# Design review: a minibinder against an Enterococcus recombinase family protein

The target is a recombinase family protein from Enterococcus.

Target sequence: MKYGYVRVSTRSQFEKETYLKQIEILKAEGVLEDNIFIENVSGKNTKDRPVFNNLIEILKENDTLIVTKLDRLARNTADALKIAELLTSKNITLNILNMGILDNKPSGKLMFTMFSAFAEFERNLIAERMLEGREYKRQNDLD

Starting binder sequence: SERARRERRLEQLWEIPGRAQRAVDERGKEDDPEAAIAVLREVAASQREPKVRRLLELWAEHGRAEDAGDEEGARRYLAEIKRVAREIIYGQ

Co-folded model of the target and the binder:
């Protein structure tokens, strides 16, 4: 069975339109509306994912989890890889529409190689961005 | 900024594996490890950019080494994949 996972903030009209677009895309992929799981990150606890955790417990062998983009699923490629490893250990397919399919089939196993290789560079680029932000704040604080 | 260019190159780089996987799946070869690797080699041969072609070739060879149980070969190919990907992202 196909399931969809959507992350949304309801703080702006733009984010509401993005949420509706995710649902539209998931339905076009054959996900029934009742199988679309929606996580609202507008609250104070944006790290807690009770909807996602419940979805992971519901998913069964031969199910497919579909997200429109990697950043709907995880903060980075390394975290997405951990989720994909968990899902494939249960024979569950992960389909990240803008990147590819991770499963236990030969083509899906090949994708794990590329996810692993690229996670290193993504971490490096994230670290560079954080250092730039810290340097900017330090300069402003001293002024 | 140079960081922003690297981020765009990483995003563009991701399109290549996804397109190659779709080529495997569209040919119905997703369940056949040797055929999936052969499709990757075909996609690699069609690439005009030398480093992109090399990346896809290394990806195919890594898959073959994994299937053969060649752990040392798989580790070497993965290291080469990372080296070539770094050259693409950083413009080297």
């Amino acid at each position: 069975m196909k399931y969809g996972y959507v992350r949304v903030s309801t703080r702006s009209q733009f984010e509401k339109e993005t949420y509706l677009k995710q649902i539209e895309i998931l339905k076009a992929e054959g996900v029934l509306e009742d199988n679309i799981f929606i996580e609202n990150v507008s609250g104070k606890n944006t790290k807690d994912r009770p909807v996602f955790n419940n979805l992971i417990e519901i998913l069964k062998e031969n199910d497919t989890l579909i997200v429109t983009k990697l950043d709907r699923l995880a903060r980075n490629t390394a975290d997405a890889l951990k989720i994909a490893e968990l899902l494939t250990s249960k024979n569950i397919t992960l389909n990240i529409l803008n990147m590819g399919i991770l499963d236990n089939k030969p083509s899906g196993k090949l994708m794990f190689t590329m996810f692993s290789a690229f996670a290193e560079f993504e971490r490096n680029l994230i670290a560079e961005r954080m250092l730039e932000g810290r340097e900017y704040k330090r300069q402003n604080d001293l002024d | 900024s140079e960081r922003a260019r690297r981020e765009r190159r990483l995003e563009q780089l991701w399109e290549i594996p996804g397109r190659a996987q779709r080529a495997v799946d569209e040919r119905g070869k997703e369940d056949d490890p040797e055929a999936a690797i052969a499709v990757l080699r075909e996609v690699a041969a069609s690439q005009r950019e030398p480093k992109v072609r090399r990346l896809l070739e290394l990806w195919a060879e890594h898959g073959r080494a994994e299937d053969a149980g060649d752990e040392e070969g798989a580790r070497r190919y993965l290291a080469e994949i990372k080296r070539v990907a770094r050259e693409i992202i950083y413009g080297q």

All structures and binding effects described here are computed predictions, and none is a laboratory measurement.

Step 1. The binder takes two substitutions, Glu26 to Ala and Glu87 to Gln, and the model estimates that binding is essentially unchanged. Neither position, in the first and fourth helices respectively, holds a lasting contact with the target before or after, which likely explains why their charges are dispensable. The starting design remains the best so far.

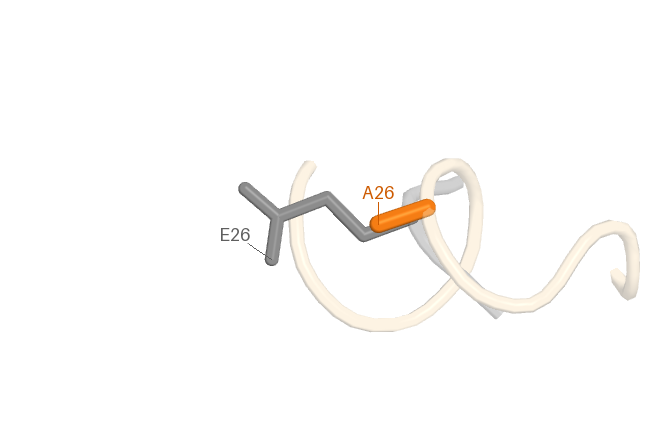
Binder Glu26 to Ala, with the old side chain in gray and the new in orange; target residues are blue in the close-ups, but none is near enough to appear here. Throughout, dashed lines are the polar contacts of just the one model drawn; the text counts only contacts that most of the models share.

Step 2. Leu10 to Ile, Gln21 to Trp, Pro33 to Gln and Ala85 to Trp together make what is probably a much weaker binder. Ile10 keeps target Phe118 and Leu125 but loses Glu122. Trp21 still lies against target Ile101 and Ser107 without the glutamine's backbone hydrogen bonds, while Gln33 retains target Pro106. Trp85 moves from target Phe121 to Met114 and Phe118. Binder residues 6, 13 and 17 also lose contacts, suggesting that the added bulk displaces the first helix. The set is dropped.

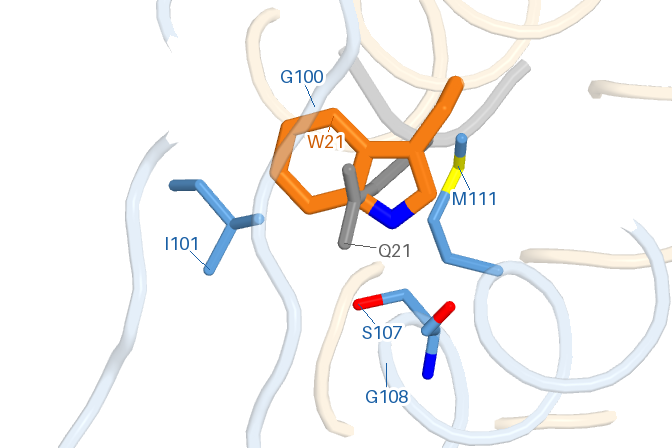
Binder Gln21 to Trp, near target Gly100, Ile101, Ser107, Gly108 and Met111.

Step 3. Next to the best design so far, the variant with Arg6 to Phe, Trp14 to Ile and Gly18 to Phe is predicted to bind far worse. It has no reliable modelled placement and is discarded. Arg6 had paired with target Glu128, and Trp14 had covered target Met99, Met114, Phe115 and Phe118. Shrinking that cover while adding a ring at position 18, already close to target Met99 and Met111, may spoil the fit.

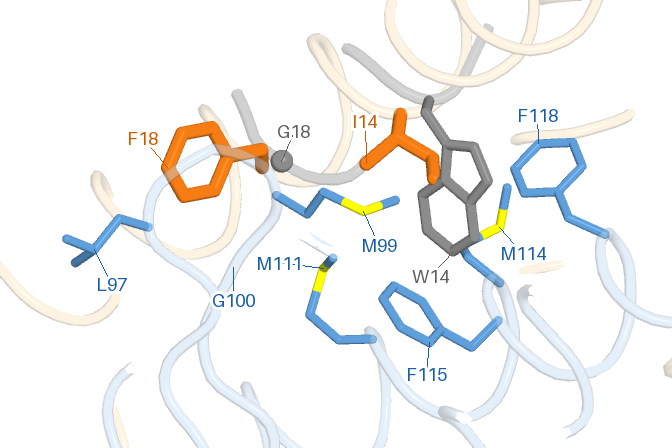
Binder Trp14 to Ile and Gly18 to Phe, among target Met99, Met111, Met114, Phe115 and Phe118.

Step 4. Asp25 to Ala and Ser46 to Glu in the binder are expected to leave affinity intact. Ala25 gives up a hydrogen bond to target Ser107, and position 46 has no stable target contact in either form. Binder Glu30 gains a salt bridge to target Lys105, so the lost bond may be minor or offset. Neither substitution is kept.

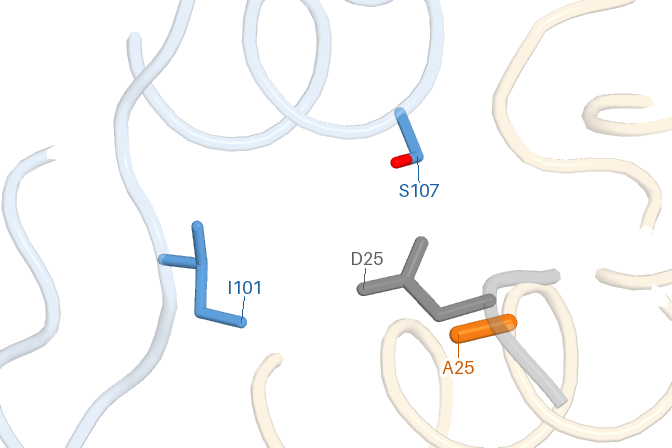
Binder Asp25 to Ala, beside target Ile101 and Ser107.

Step 5. The combination of Glu30 to Leu, Asp31 to Lys, Trp59 to Val and Leu78 to Ala is thought to leave the binder far less able to bind. No dependable complex emerges, and the set is dropped. The acidic loop residues 30 and 31 had rested against target Lys105, Trp59 against target Leu110, Met111 and Met114, and Leu78 just within reach of target Thr113 and Ala117. Turning the loop positive beside a lysine is one plausible cause, though lost packing could also contribute.

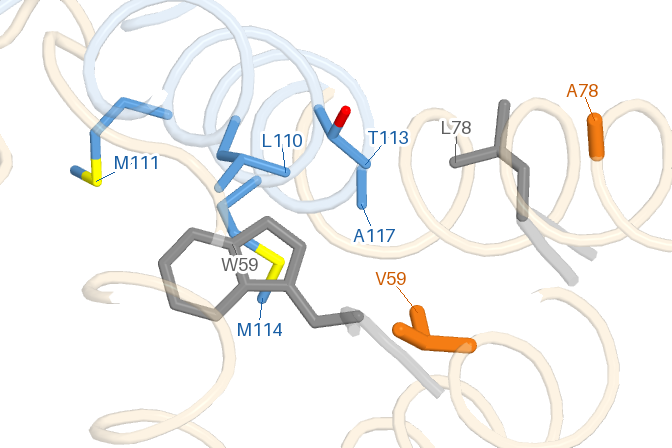
Binder Trp59 to Val and Leu78 to Ala, laid onto the earlier design's pose near target Leu110, Met111, Thr113, Met114 and Ala117.

Step 6. The variant with Arg6 to Asp, Leu10 to Ala, Leu13 to Lys and Leu78 to Met performs far worse in prediction than the best design so far. Its position on the target is unresolved, and it is set aside. Leu10 and Leu13 had both packed against target Phe118, so a small side chain and a charged one probably serve that ring poorly. Asp6 also puts an acid where arginine had paired with target Glu128.

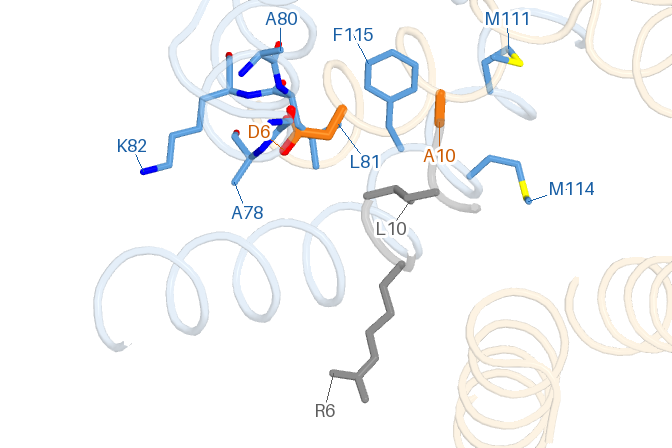
Binder Arg6 to Asp and Leu10 to Ala, laid onto the earlier design's pose, with target residues including Thr77, Leu81, Met111, Met114 and Phe115.

Step 7. With Arg6 to Ser, Trp14 to Leu and Gln21 to Phe, the model estimates about the same binding. Ser6 loses the salt bridge to target Glu128. Leu14 keeps all of the tryptophan's partners and adds target Met111. Phe21 trades hydrogen bonds for packing against target Ser107, Leu110 and Met111. New hydrogen bonds, from binder Glu15 to target Asn98 and binder Arg22 to target Asn95 and Leu97, may compensate. The best design so far stays unchanged.

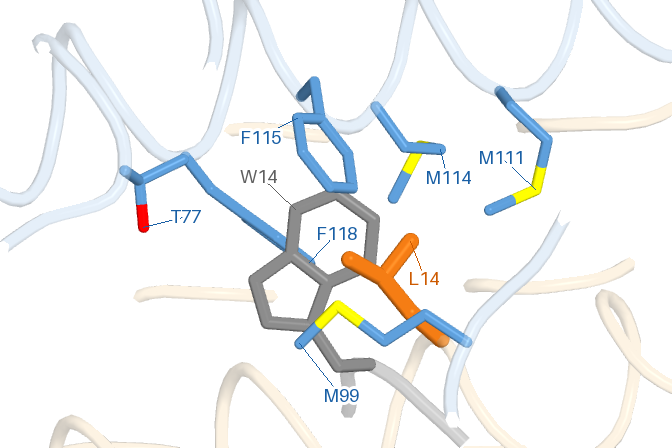
Binder Trp14 to Leu, among target Thr77, Met99, Met111, Met114, Phe115 and Phe118.

Step 8. Ala36 to Val, Leu40 to Asn and Arg86 to Ile give what is probably a weaker binder. In the second helix, Val36 now presses against target Pro106, Ser107 and Leu110, while Asn40 offers a polar group where leucine had grazed Leu110. Ile86 keeps target Phe121. Binder Asp25 and Glu30 lose their hydrogen bonds to target Ser107, so the valine may be wedging this edge apart. None of the three is retained.

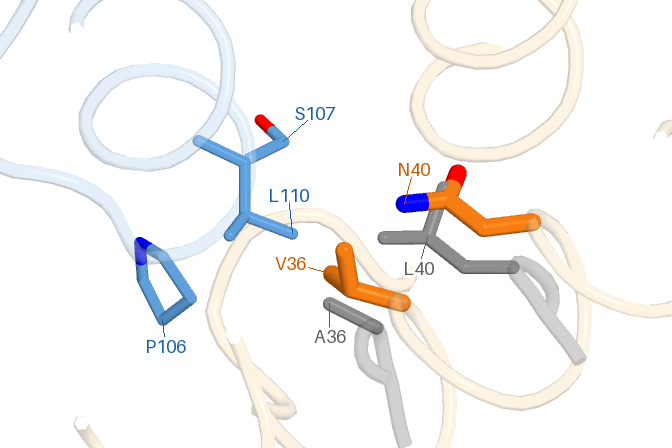
Binder Ala36 to Val and Leu40 to Asn, facing target Pro106, Ser107 and Leu110.

Step 9. Compared with the best design so far, the variant with Leu13 to Arg, Val24 to Ile and Arg86 to Asn is predicted to bind much more weakly. The model cannot place it with confidence, and it is dropped. As in step 6, a charge replaces the leucine that met target Phe118, a likely liability. The changes at position 24, near target Ser107, and position 86, formerly against target Phe121, could share the blame.

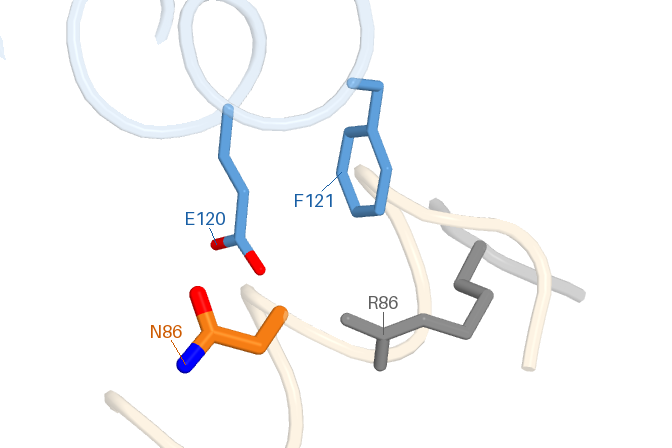
Binder Arg86 to Asn, laid onto the earlier design's pose beside target Glu120 and Phe121.

Step 10. Arg3 to Lys, Asp32 to Met and Ile81 to Leu are expected to have little effect on affinity. Lys3 preserves the salt bridge to target Glu132, Leu81 preserves packing against target Met114, and position 32 only brushes target Pro106 either way. The two engaged positions keep their chemistry, which fits the outcome. The substitutions are not carried forward.

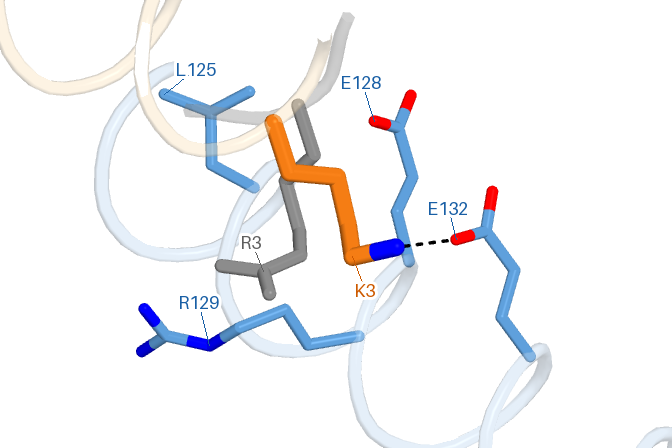
Binder Arg3 to Lys, near target Leu125, Glu128, Arg129 and Glu132.

Step 11. Leu10 to Asn, Glu30 to Leu, Pro33 to Ala and Leu78 to Val are thought to leave the binder much less able to bind. The variant yields no trustworthy complex and is discarded. Asn10 brings a polar amide to the site of target Phe118 and Leu125, while positions 30 and 33 lose the side chains that met target Lys105 and Pro106. Disturbing these distant sites together may explain the result.

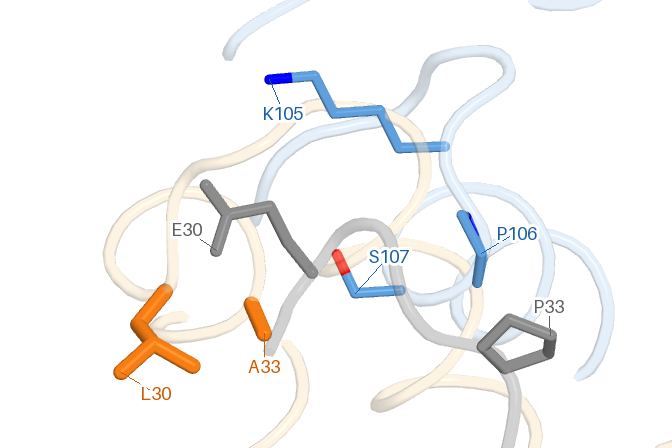
Binder Glu30 to Leu and Pro33 to Ala, laid onto the earlier design's pose by target Lys105, Pro106 and Ser107.

Step 12. The variant with Glu30 to Phe and Asp31 to Trp is computed to perform far below the best design so far. It has no well-defined placement and is not kept. Only the loop changes here, which ties the loss to this pair. Two large rings presumably suit target Lys105 less than two acids, or they distort the backbone that hydrogen bonds to target Ser107.

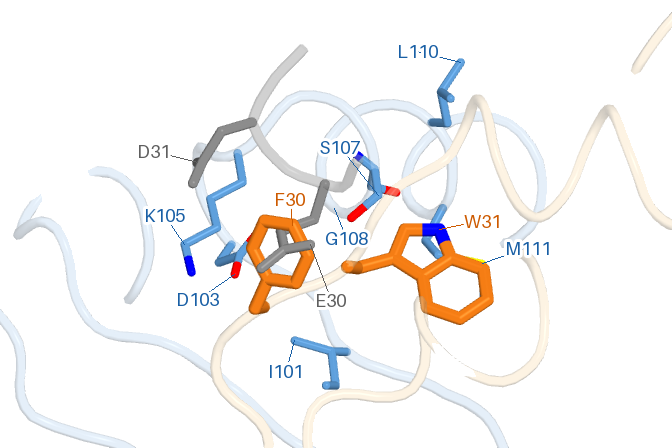
Binder Glu30 to Phe and Asp31 to Trp, laid onto the earlier design's pose near target Ile101, Asp103, Lys105 and Ser107.

Step 13. For Leu10 to Phe with Trp14 to Tyr, the model estimates stronger binding. Phe10 keeps the leucine's partners, target Phe118, Glu122 and Leu125. Tyr14 gives up target Met114 and Phe115, keeps Met99 and Phe118, and gains packing and a hydrogen bond with Thr77. An aromatic ring with a polar tip seems well matched to this site, although the two substitutions are not tested separately. This becomes the best design so far.

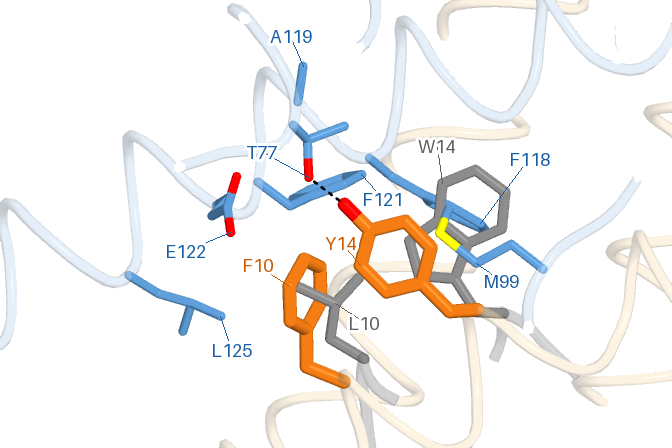
Binder Trp14 to Tyr and Leu10 to Phe, with target Thr77, Met99, Phe118, Glu122 and Leu125.

Step 14. Pro17 to Ala, Arg22 to Gln and Trp59 to Gly probably make a poorer binder. Ala17 keeps target Met114 but loses Met111 and Phe118. Gly59, in the third helix, surrenders the tryptophan's packing and its hydrogen bond to the backbone of target Leu110. Position 22 has no lasting contact either way. Binder Leu55 also loses target Met114, so the center of this variant may be underpacked. The step 13 design stands.

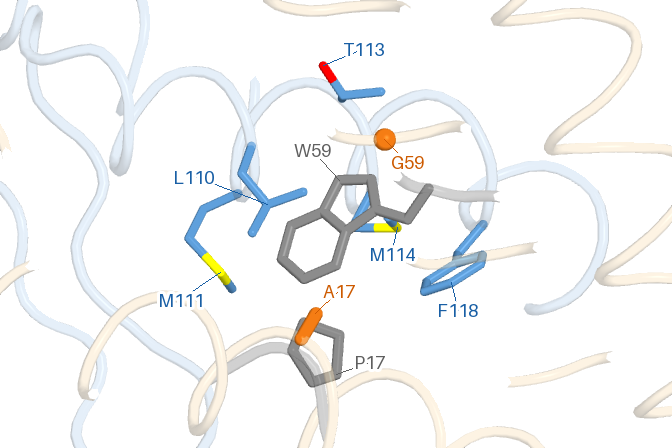
Binder Pro17 to Ala and Trp59 to Gly, near target Leu110, Met111, Thr113, Met114 and Phe118.

Step 15. Next to the best design so far, the variant with Phe10 to Leu, Pro17 to Ser and Leu78 to Met is predicted to bind better. The restored Leu10 has the same partners as phenylalanine. Ser17 keeps target Met111 and Met114 but loses Phe118. Met78 packs against target Thr113 and Ala117, where leucine only skimmed Thr113, and binder Tyr14 picks up target Phe115. The added packing may help, as may removing a proline from a helix. All three are carried forward.

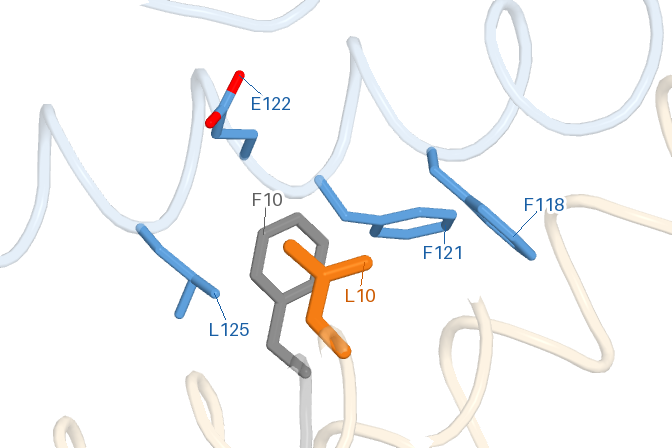
Binder Phe10 to Leu, facing target Phe118, Phe121, Glu122 and Leu125.

Step 16. Glu7 to Pro and Tyr90 to Phe are expected to leave affinity much as it is. Pro7 loses the salt bridge to target Arg129, and Phe90 exchanges a hydrogen bond to target Glu128 for packing against Leu125. Binder Arg3 and Arg6 lose their salt bridges too, while binder Leu10, Ile37 and Ile81 gain nonpolar contacts. Packing may be offsetting the lost charge pairs. The step 15 design stands.

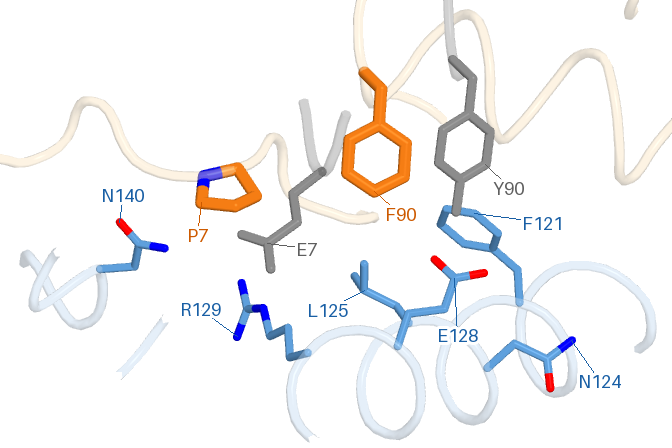
Binder Tyr90 to Phe and Glu7 to Pro, near target Phe121, Leu125, Glu128 and Arg129.

Step 17. Ser17 to Ala, Glu26 to Ala, Pro33 to Met and Trp59 to Gly are thought to leave the binder better able to bind. Ala17 keeps target Met111 and Met114, Met33 keeps target Pro106, and Ala26 stays out of contact. Gly59 again sheds the tryptophan's interactions, but binder Tyr14, Gln21 and Leu55 gain packing against target Thr77, Ser107 and Phe118, respectively. Ala17 and Gly59 also appear in step 14, so their effect seems to depend on the surrounding sequence; the contacts do not fully explain the reversal. This is now the best design so far.

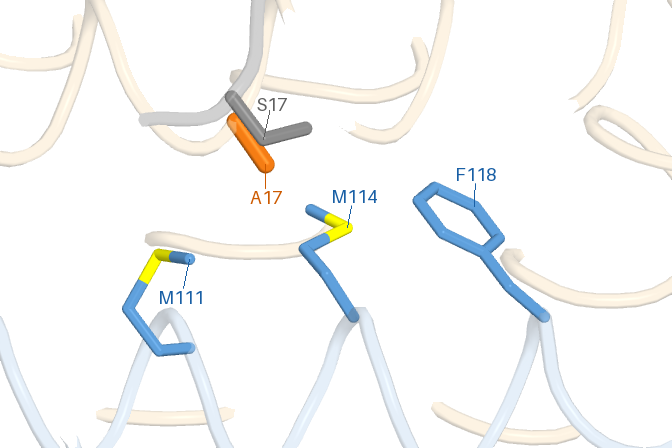
Binder Ser17 to Ala, beside target Met111, Met114 and Phe118.

Step 18. The variant with Ala23 to Val, Asp25 to Ile and Met78 to Leu performs on par with the best design so far in prediction. Val23 makes no stable contact, Ile25 loses the hydrogen bond to target Ser107, and Leu78 only grazes target Thr113 and Ala117. Binder Glu30 also slips off target Lys105. These contacts seem dispensable here, which cautions against crediting Met78 alone for step 15. The variant is not adopted.

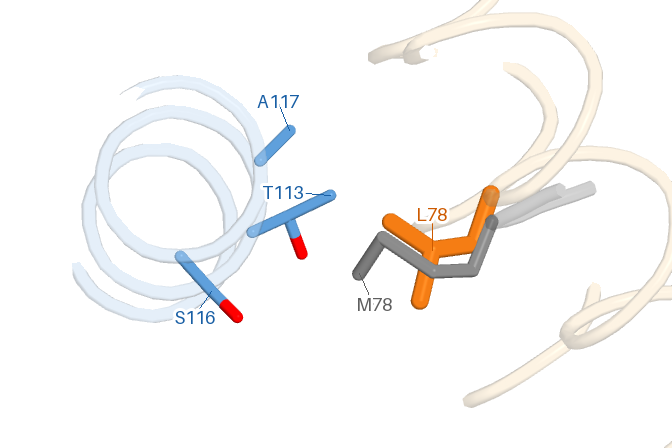
Binder Met78 to Leu, near target Thr113, Ser116 and Ala117.

The best design overall comes from step 17. It differs from the start by Trp14 to Tyr, Pro17 to Ala, Glu26 to Ala, Pro33 to Met, Trp59 to Gly and Leu78 to Met. It is predicted to bind far better than the starting design, and its interface is modelled with confidence.

Final binder sequence: SERARRERRLEQLYEIAGRAQRAVDARGKEDDMEAAIAVLREVAASQREPKVRRLLELGAEHGRAEDAGDEEGARRYMAEIKRVAREIIYGQ

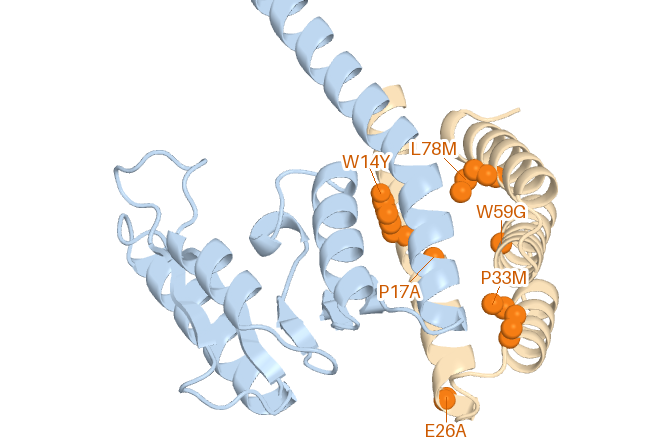
The whole final complex, with the target in pale blue, the binder in pale orange and side chains that differ from the start as orange spheres.

Against this target, the predictions favor nonpolar cover along the helical face from Leu110 to Leu125. On the binder, that means leucine or phenylalanine at 10 and leucine at 13 against target Phe118, with a small residue at 17 against target Met111 and Met114. Tyrosine at 14 can both pack and hydrogen bond to target Thr77. Binder Leu55 and Met78 extend the cover, and binder Ala85, Arg86, Ile89 and Tyr90 surround target Phe121. Position 59 can do without a large side chain in the final sequence context.

At the edges, the predictions favor an acidic loop at binder positions 30 and 31 beside target Lys105. The final design also uses Gln21 to hydrogen bond to the target backbone at Ile101 and Ser107, and pairs binder Arg3, Glu7 and Lys82 with target Glu132, Arg129 and Glu120. The bonds from binder residues 3, 6, 7, 21 and 25 look negotiable, since each is lost in some variant with no clear predicted cost.

The predictions disfavor two bulky aromatics in the acidic loop. They also argue against alanine, asparagine or isoleucine at binder position 10, a positive charge at 13, and added bulk at 18, 36 or 85, though each of these is seen only alongside other substitutions.